# Nanobody substitutions at the surface of a TenpIN family toxin

A surface that mixes exposed backbone, hydrophobic side chains and charged loops poses a difficult chemical problem. A binder must cover the nonpolar parts while replacing the hydrogen bonds that polar groups lose as water is displaced. The target here was a bacterial TenpIN family toxin from a type III toxin-antitoxin system, and the binder was a nanobody (VHH). All structures and outcomes described are predictions from models and have not been checked by experiment.

Target sequence: MAKIKLHQLTQDFYDEHSHLTEIADKNSNGNLEDKGRGYGVLMIQIKGYQFAIPLRSKMKHKENFPTKVYTQHNKQYRKGLDYTKAIIITDPRFVSHRSFKIPQDEFLKIVNSENRIIQSFEKYVNRYVQAYNTGDENILRRYQFSTLQNYHTELGCVSITNYSEQQTS

Starting nanobody: EVQLLESGGGLVQPGGSLRLSCAASGRTSSIAFMAWFRQAPGKERELVSEINVGGNTNYADSVKGRFTISRDNSKNTLYLQMNSLKPEDTAVYYCNARRFGRIGSVDYWGQGTLVTVSS

Computed backbone of the complex, before any changes:
């Protein structure tokens, strides 16, 4: 009985969450974009919330867990779990029962790295929360394309600006 | 660690009704939702209906208004009331439960119960 299973998000998720900042690409009709591989996620729990971390290709940033590193047209790319596009799932109907399949060697990297993925993703999330709460604009700039911007309430973010407004009113 | 046992399948005439039951046992406290799936001959297994721990339900368009999913939490039992049955509802119906862990997820499946709608 496997502990890790890759899933897809349902079309209902994308239909109901199109307003969220930096959600994964959709086609012009608002449907999930299929670039020949489908769209897979790994479910992980951080801070009591269920996150879906998408599998993506052609990543050049380093906020990911790579399952493959490759060169195309003399540029190095990463393929794997994209932490910058992680989303919180509050209703399991948004996660499909369909298994998402990837090459076995890539899948085994995920299975053999459970603790590292948990630790590195939790660190990614915590760094954002700390940067937001302290107003660290240099770190926040690195998160400008991160989906974590959608989850300030869930993550317990407290803005210095909000604190100052409360004190002056 | 979660075991699912379906019952209630059988042969029924078009327009008839059946009630499917799924008894869950084992470590059921971590189940995030339960669902009914079906698989007709030559077709892929498809979602029929699902219910989450908060009681929210979802239905496939083909069964909406005819099927009702419900759950008795005190008995850890999932039900599917099927009314106005049609020949295209003929399938093996599977009970499903899903839990999410610290990382990953696990689906549990019953062995299925056959529903045949035929005159």
């Amino acid at each position: 009985m496997a502990k890790i299973k890759l899933h897809q998000l349902t079309q209902d998720f994308y239909d109901e969450h199109s307003h969220l900042t930096e959600i994964a690409d959709k086609n012009s009709n608002g449907n999930l974009e299929d670039k020949g591989r489908g769209y897979g996620v790994l479910m992980i729990q951080i801070k009591g919330y269920q996150f879906a971390i998408p599998l993506r290709s052609k990543m050049k940033h380093k906020e990911n867990f790579p399952t493959k590193v490759y060169t195309q047209h003399n540029k190095q790319y990463r393929k794997g779990l994209d932490y910058t596009k992680a989303i919180i799932i509050t209703d399991p109907r948004f996660v499909s029962h369909r298994s998402f399949k990837i090459p076995q060697d890539e899948f085994l990297k995920i299975v053999n790295s459970e603790n590292r993925i948990i630790q590195s993703f939790e660190k990614y999330v915590n760094r954002y929360v700390q940067a937001y709460n302290t107003g660290d604009e240099n770190i926040l700039r690195r998160y400008q394309f991160s989906t974590l911007q959608n989850y300030h309430t869930e993550l317990g973010c407290v803005s210095i600006t909000n604190y100052s407004e409360q004190q002056t009113s | 660690e979660v075991q699912l046992l379906e019952s209630g399948g059988g042969l029924v005439q078009p327009g008839g009704s059946l009630r499917l039951s799924c008894a869950a046992s084992g470590r059921t406290s971590s189940i995030a939702f339960m669902a009914w799936f079906r698989q007709a001959p030559g077709k892929e297994r498809e979602l029929v209906s699902e219910i989450n721990v908060g009681g929210n339900t979802n239905y496939a368009d083909s069964v909406k208004g005819r099927f009702t999913i419900s759950r008795d939490n005190s008995k850890n039992t999932l039900y599917l009331q099927m009314n106005s049955l049609k020949p295209e509802d003929t399938a093996v119906y599977y009970c499903n439960a899903r839990r999410f862990g610290r990382i990953g997820s696990v689906d549990y499946w019953g062995q299925g119960t056959l529903v045949t709608v035929s005159s």

Residues are numbered sequentially along each chain, without an antibody numbering scheme. Each candidate was made from, and compared with, the best design at that point, called the parent.

In the starting model, the nanobody's CDR3 lay along the target strand containing Met43 and Gln45 and reached the helix bearing Ile118 and Glu122. CDR1 faced target Pro92 and His97.

## R102L + G104L

Both substitutions fell in CDR3. Arg102 had formed backbone hydrogen bonds with target Gln45, rested against Ile118 and made a salt bridge with Glu122, while the backbone of Gly104 had paired with that of target Met43.

The result was a large predicted loss, and the parent was kept. The candidate could not be placed on the target with confidence. Leucine cannot replace the salt bridge, and a side chain at 104 may have crowded the closely paired backbones, but the two effects could not be separated.

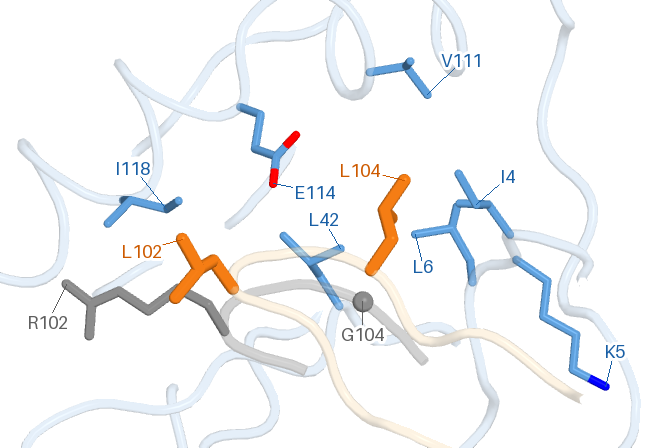
R102L + G104L near target Ile4, Leu42, Glu114 and Ile118, with old side chains in gray, new ones in orange and target residues in blue. Here and below, any dashes link polar atoms that lie close in one sampled model; the description keeps to bonds found in a majority of the models.

## F33G

This substitution removed the side chain of CDR1 Phe33, which had lain against target His97. Predicted affinity rose, and the candidate became the parent.

The backbone of Gly33 now hydrogen-bonded to His97. Nanobody Ala35 also met His97, Glu50 bonded to its backbone, and framework Leu47 touched target Arg98, although the nanobody's own Arg98 lost its hydrogen bond to His97. The phenyl ring had probably kept this target loop from settling against the nanobody.

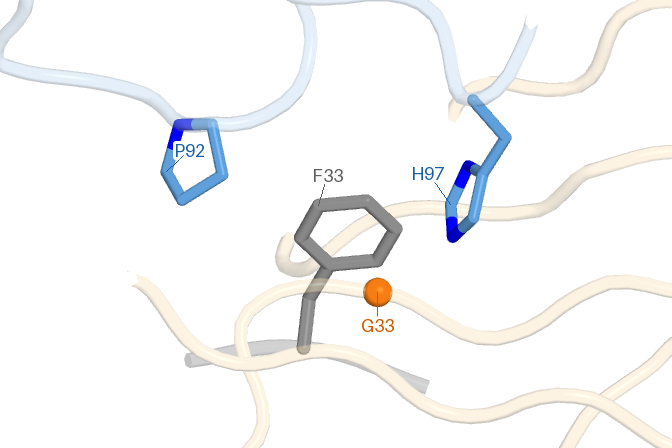
Close-up of F33G with target Pro92 and His97.

## D107G

Asp107 in CDR3 had formed a salt bridge with target Lys5. Replacing it with glycine was predicted to diminish binding, so the parent stayed.

No reliable binding geometry emerged. Glycine both removes the charge and loosens the backbone, and either change could have unsettled this end of CDR3.

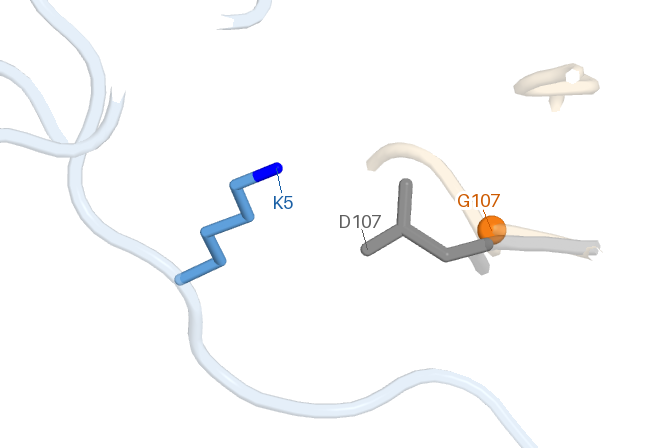
D107G beside target Lys5, with the variant laid onto the parent's pose.

## A32Y

CDR1 Ala32, whose methyl group had touched target Pro92, was enlarged to tyrosine. This gave a predicted gain and was carried forward alongside Gly33.

Tyr32 reached target His7 and His97 as well as Pro92, and nanobody Val53 came against target Arg93. The wider coverage apparently outweighed several costs. The contacts that Ala35, Leu47 and Glu50 had gained with F33G disappeared, and nanobody Arg98 moved near the similarly charged target Lys5.

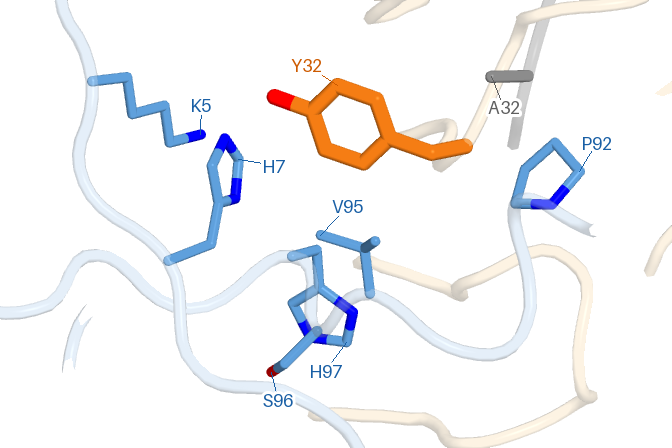
Close-up of A32Y with target Lys5, His7, Pro92, Val95, Ser96 and His97.

## G101F

Gly101 in CDR3 had only grazed target Gln45 and Gln50. With phenylalanine in its place, predicted affinity fell steeply, and the substitution was dropped.

The modelled complex was too uncertain to interpret. Glycine can adopt backbone angles that other residues resist, so it may have been shaping the loop despite making little contact itself.

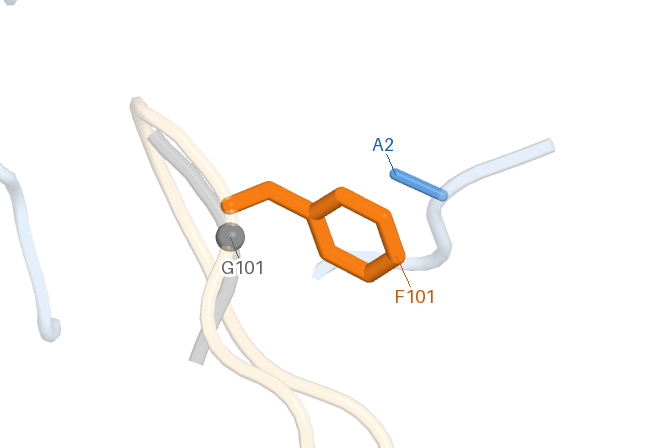
Close-up of G101F with target Ala2.

## I103M

CDR3 Ile103 had occupied a largely hydrophobic pocket lined by target Ile4, Leu42, Ile44, Glu114, Ile117 and Ile118. Predicted affinity was much lower with methionine, and isoleucine was retained.

Met103 remained in the pocket but no longer touched Ile44 or Ile118. The pocket seemed to select for shape as well as hydrophobicity: isoleucine is branched and favors an extended backbone, whereas methionine is linear and flexible.

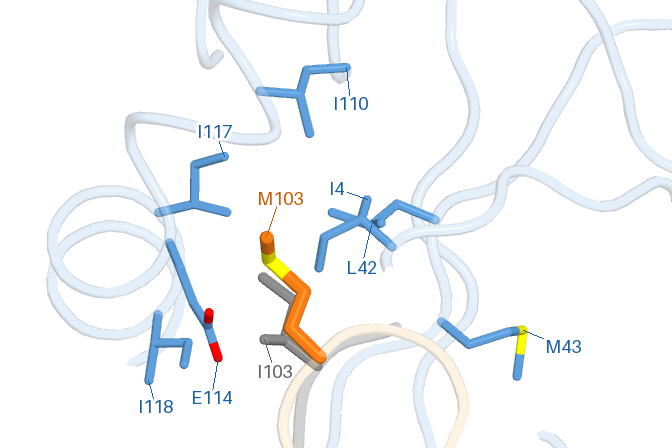
I103M among target Ile4, Leu42, Met43, Ile110, Glu114, Ile117 and Ile118.

## G54W

Tryptophan was introduced in CDR2 at Gly54, which had made marginal contact with target Arg93. Predicted binding was greatly reduced, and the parent was unchanged.

Trp54 lay against target Asp91 and Arg93 and hydrogen-bonded to Asp91. These added contacts did not explain the loss. Strain in a turn that prefers glycine was one possibility.

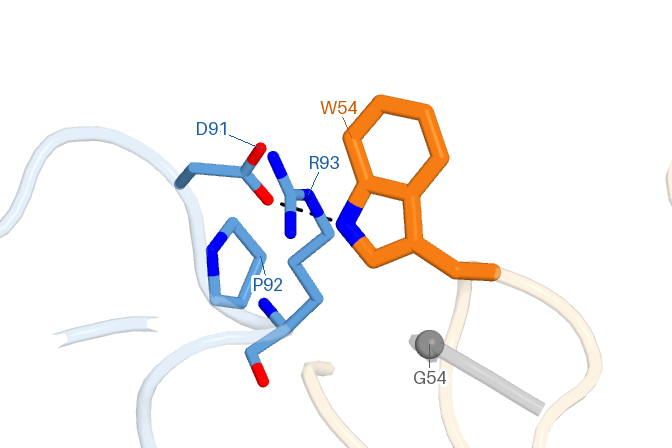
Close-up of G54W with target Asp91, Pro92 and Arg93.

## R102I + G104F

In the parent, nanobody Arg102 touched target Ile118 and paired through its backbone with Gln45, while Gly104 paired with target Met43. Substituting both caused a large predicted loss, and neither change was kept.

As with the leucine pair, no dependable pose was found. Both candidates removed the arginine and added bulk at 104, suggesting that this stretch could not readily be made more hydrophobic. Which position mattered more remained unresolved.

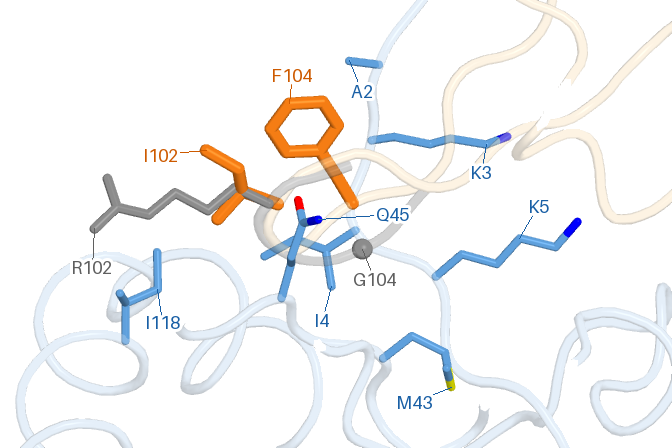
R102I + G104F near target Ala2, Lys3, Ile4, Lys5, Met43, Gln45 and Ile118.

## Y32N + N52S

Two side chains were shortened together. CDR1 Tyr32 had covered target His7, Pro92 and His97, and CDR2 Asn52 had also touched His97. The pair was predicted to boost binding substantially, and this candidate became the parent.

Asn32 touched only Pro92, and Ser52 met target Arg93. Nanobody Ala35 and framework Phe37 came against His97, and framework Glu44 formed a salt bridge with target Lys101. Nanobody Val53 lost its contacts with Pro92 and Arg93, while nanobody Arg98 was no longer near Lys5.

The smaller residues plausibly let the His97 loop sit closer to the framework, an arrangement that may have been worth more than the tyrosine's contacts. Neither substitution was tested alone, so the gain belonged to the pair.

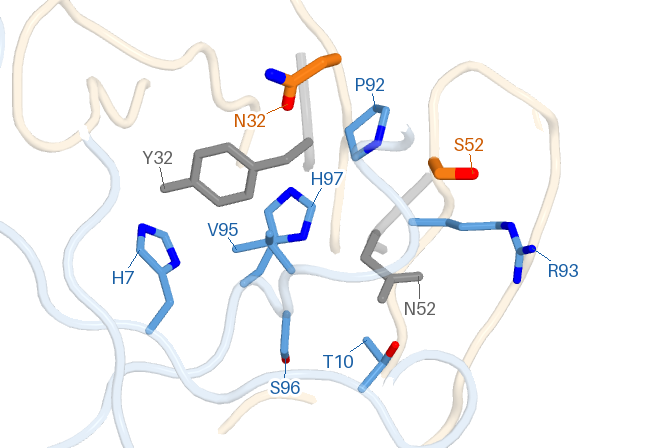
Y32N + N52S near target His7, Pro92, Arg93, Val95, Ser96 and His97.

## G33E + G101T

Two nanobody glycines were replaced: Gly33, whose backbone had bonded to target His97, and Gly101, which had skimmed target Ala2, Gln45 and Gln50. Predicted affinity dropped sharply, and both glycines were retained.

Glu33 hydrogen-bonded to His97 and touched Pro92, while Thr101 made only faint contact with the glutamines. The Asn32 contact with Pro92, the Ala35 contact with His97 and the Glu44 salt bridge to Lys101 were lost. A side chain at 33 may again have displaced the target loop, but G101F had also fared poorly, so either position could have been responsible.

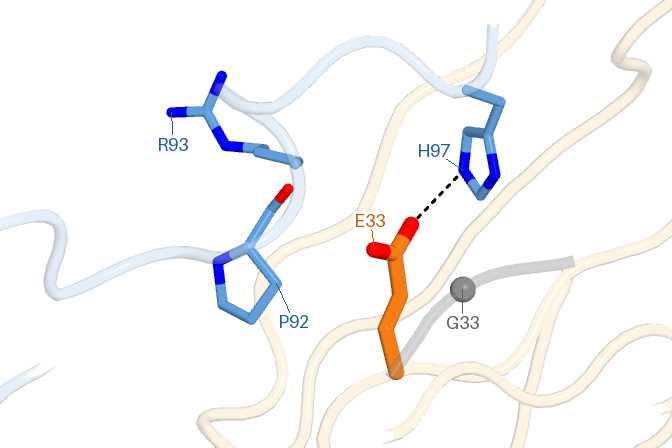
Close-up of G33E with target Pro92, Arg93 and His97.

## E50H

Nanobody Glu50 in CDR2 had nestled against target Ser96 and His97, hydrogen-bonding to both, including the His97 backbone. Histidine produced a large predicted loss and was not adopted.

His50 lay against target Pro92 and Arg93 instead. Nanobody Ser52 and Asn56 gained hydrogen bonds to Asp91, and Phe100 met Pro92, but Ala35, Glu44 and Leu47 lost their respective contacts with target His97, Lys101 and Arg98. The carboxylate had probably held the target loop in position, a role that a mostly neutral imidazole could not fill.

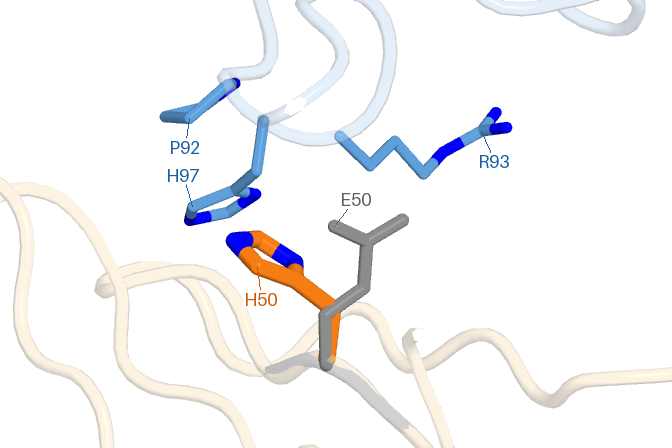
E50H with target Pro92, Arg93 and His97, with the parent laid onto the candidate's pose.

## N32F + S52Q

Nanobody Asn32 had touched target Pro92, and Ser52 had touched target Arg93. When both were enlarged, predicted affinity was far lower, and the parent stood.

Phe32 spread across target His7, Pro92, Val95, Ser96 and His97. Gln52 met Ser96 and His97 and bonded to the His97 backbone. Much of the Tyr32 arrangement returned: nanobody Val53 touched Pro92 and Arg93, nanobody Arg98 approached Lys5, and the Ala35, Glu44 and Leu47 contacts vanished. An aromatic residue at 32 had helped in an earlier background, but here the larger pair seemed to trade a better overall fit for local contacts.

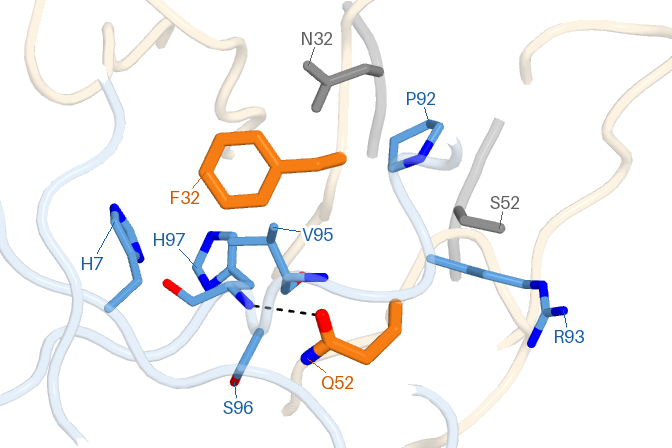
N32F + S52Q near target His7, Pro92, Arg93, Val95, Ser96 and His97.

## N56R

CDR2 Asn56 had hydrogen-bonded to target Asp12 and rested on Arg93. Predicted binding was essentially unchanged with arginine, so asparagine stayed.

Arg56 formed a salt bridge with Asp12 and still touched Arg93. The new charge pair may have been offset by the cost of removing water and by the neighboring positive charge.

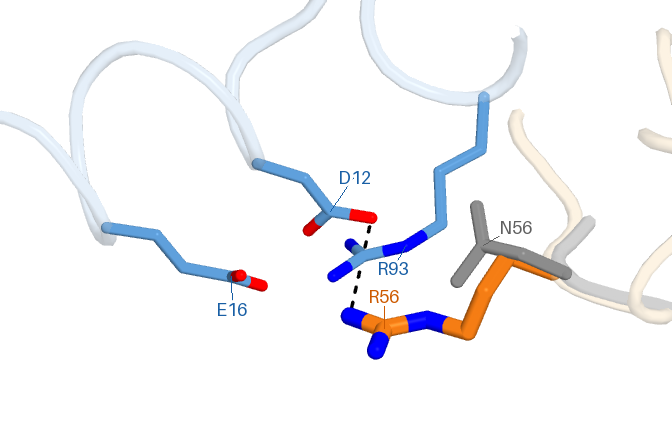
Close-up of N56R with target Asp12, Glu16 and Arg93.

## R98L

The nanobody's Arg98, in CDR3, had hydrogen-bonded to the backbone of target Pro92, Val95 and Ser96 and lain against Val95 and His97. Leucine left predicted affinity about the same, and the parent was kept.

Leu98 touched target His7 and His97. Nanobody Phe100 gained contact with Pro92, and the Gly101 backbone bonded to target Gln50. These interactions may have compensated for the lost hydrogen bonds, which had looked important but proved replaceable in the model.

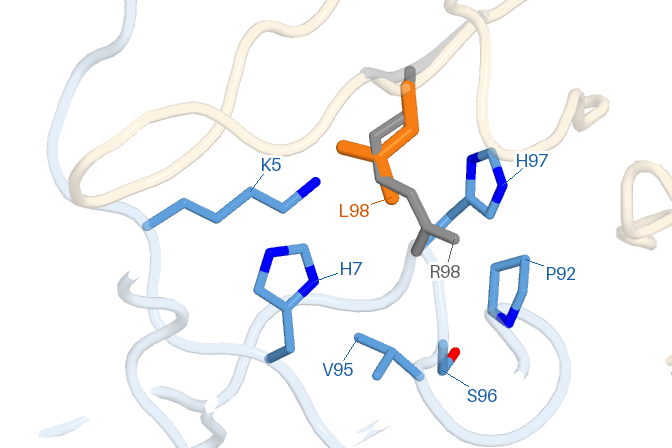
Nanobody R98L near target Lys5, His7, Pro92, Val95, Ser96 and His97.

## F100I

CDR3 Phe100 had spanned target Met43, Gln50 and Val95. Isoleucine was predicted to diminish binding severely and was not carried forward.

Ile100 reached only Met43. Further along the loop, Arg102 lost its salt bridge to target Glu122 and Ile103 lost contact with target Ile44. The broad ring had probably helped to seat the neighboring CDR3 residues as well as covering its own patch.

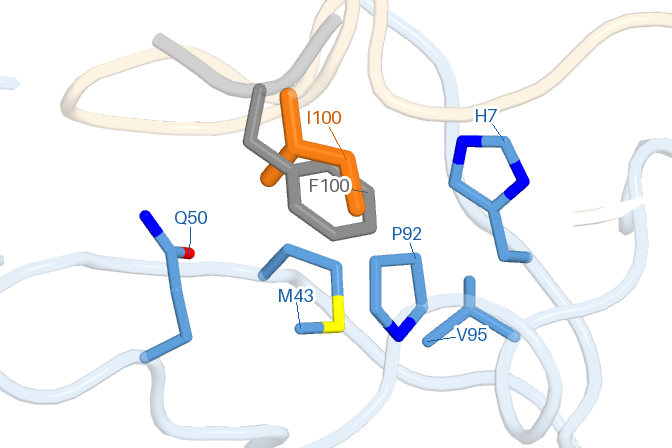
F100I near target His7, Met43, Gln50, Pro92 and Val95.

## The resulting design

The best design was the Y32N + N52S candidate, which differed from the start by A32N + F33G + N52S. Its predicted affinity was far higher than that of the starting nanobody, and its interface was modelled with confidence.

Final nanobody: EVQLLESGGGLVQPGGSLRLSCAASGRTSSINGMAWFRQAPGKERELVSEISVGGNTNYADSVKGRFTISRDNSKNTLYLQMNSLKPEDTAVYYCNARRFGRIGSVDYWGQGTLVTVSS

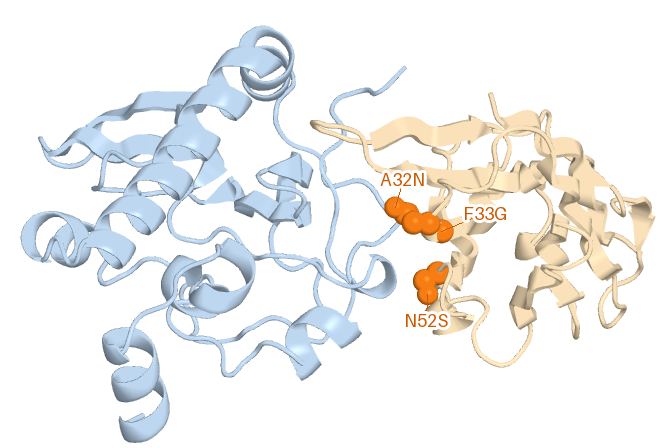
The whole final complex, with the target in pale blue, the nanobody in pale orange and side chains that differ from the start as orange spheres.

## What the predictions favored at this site

The predictions favored a CDR3 that paired with the target's backbone, through Arg102 to Gln45, Gly104 to Met43 and Ser105 to Lys3. This stretch did best with an aromatic ring at 100, glycine at 101, branched isoleucine in the pocket at 103 and an acidic residue at 107 facing target Lys5. Arg102 and Gly104 were supported only as a pair.

Around target His97, the models favored room for the loop to approach the nanobody framework. That meant glycine at 33, the small polar combination of Asn32 and Ser52, and a carboxylate at 50 to bond with target Ser96 and His97. Nanobody positions 56 and 98 each tolerated a chemically different residue without predicted benefit.

The changes to avoid, according to these predictions, were bulky residues at glycines 54 and 101, hydrophobic replacement of 102 and 104 together, and enlargement of 32 and 52 together. Even conservative hydrophobic exchanges at 100 and 103 were costly in the models, which favored side chains that matched the local shape and left neighboring contacts intact.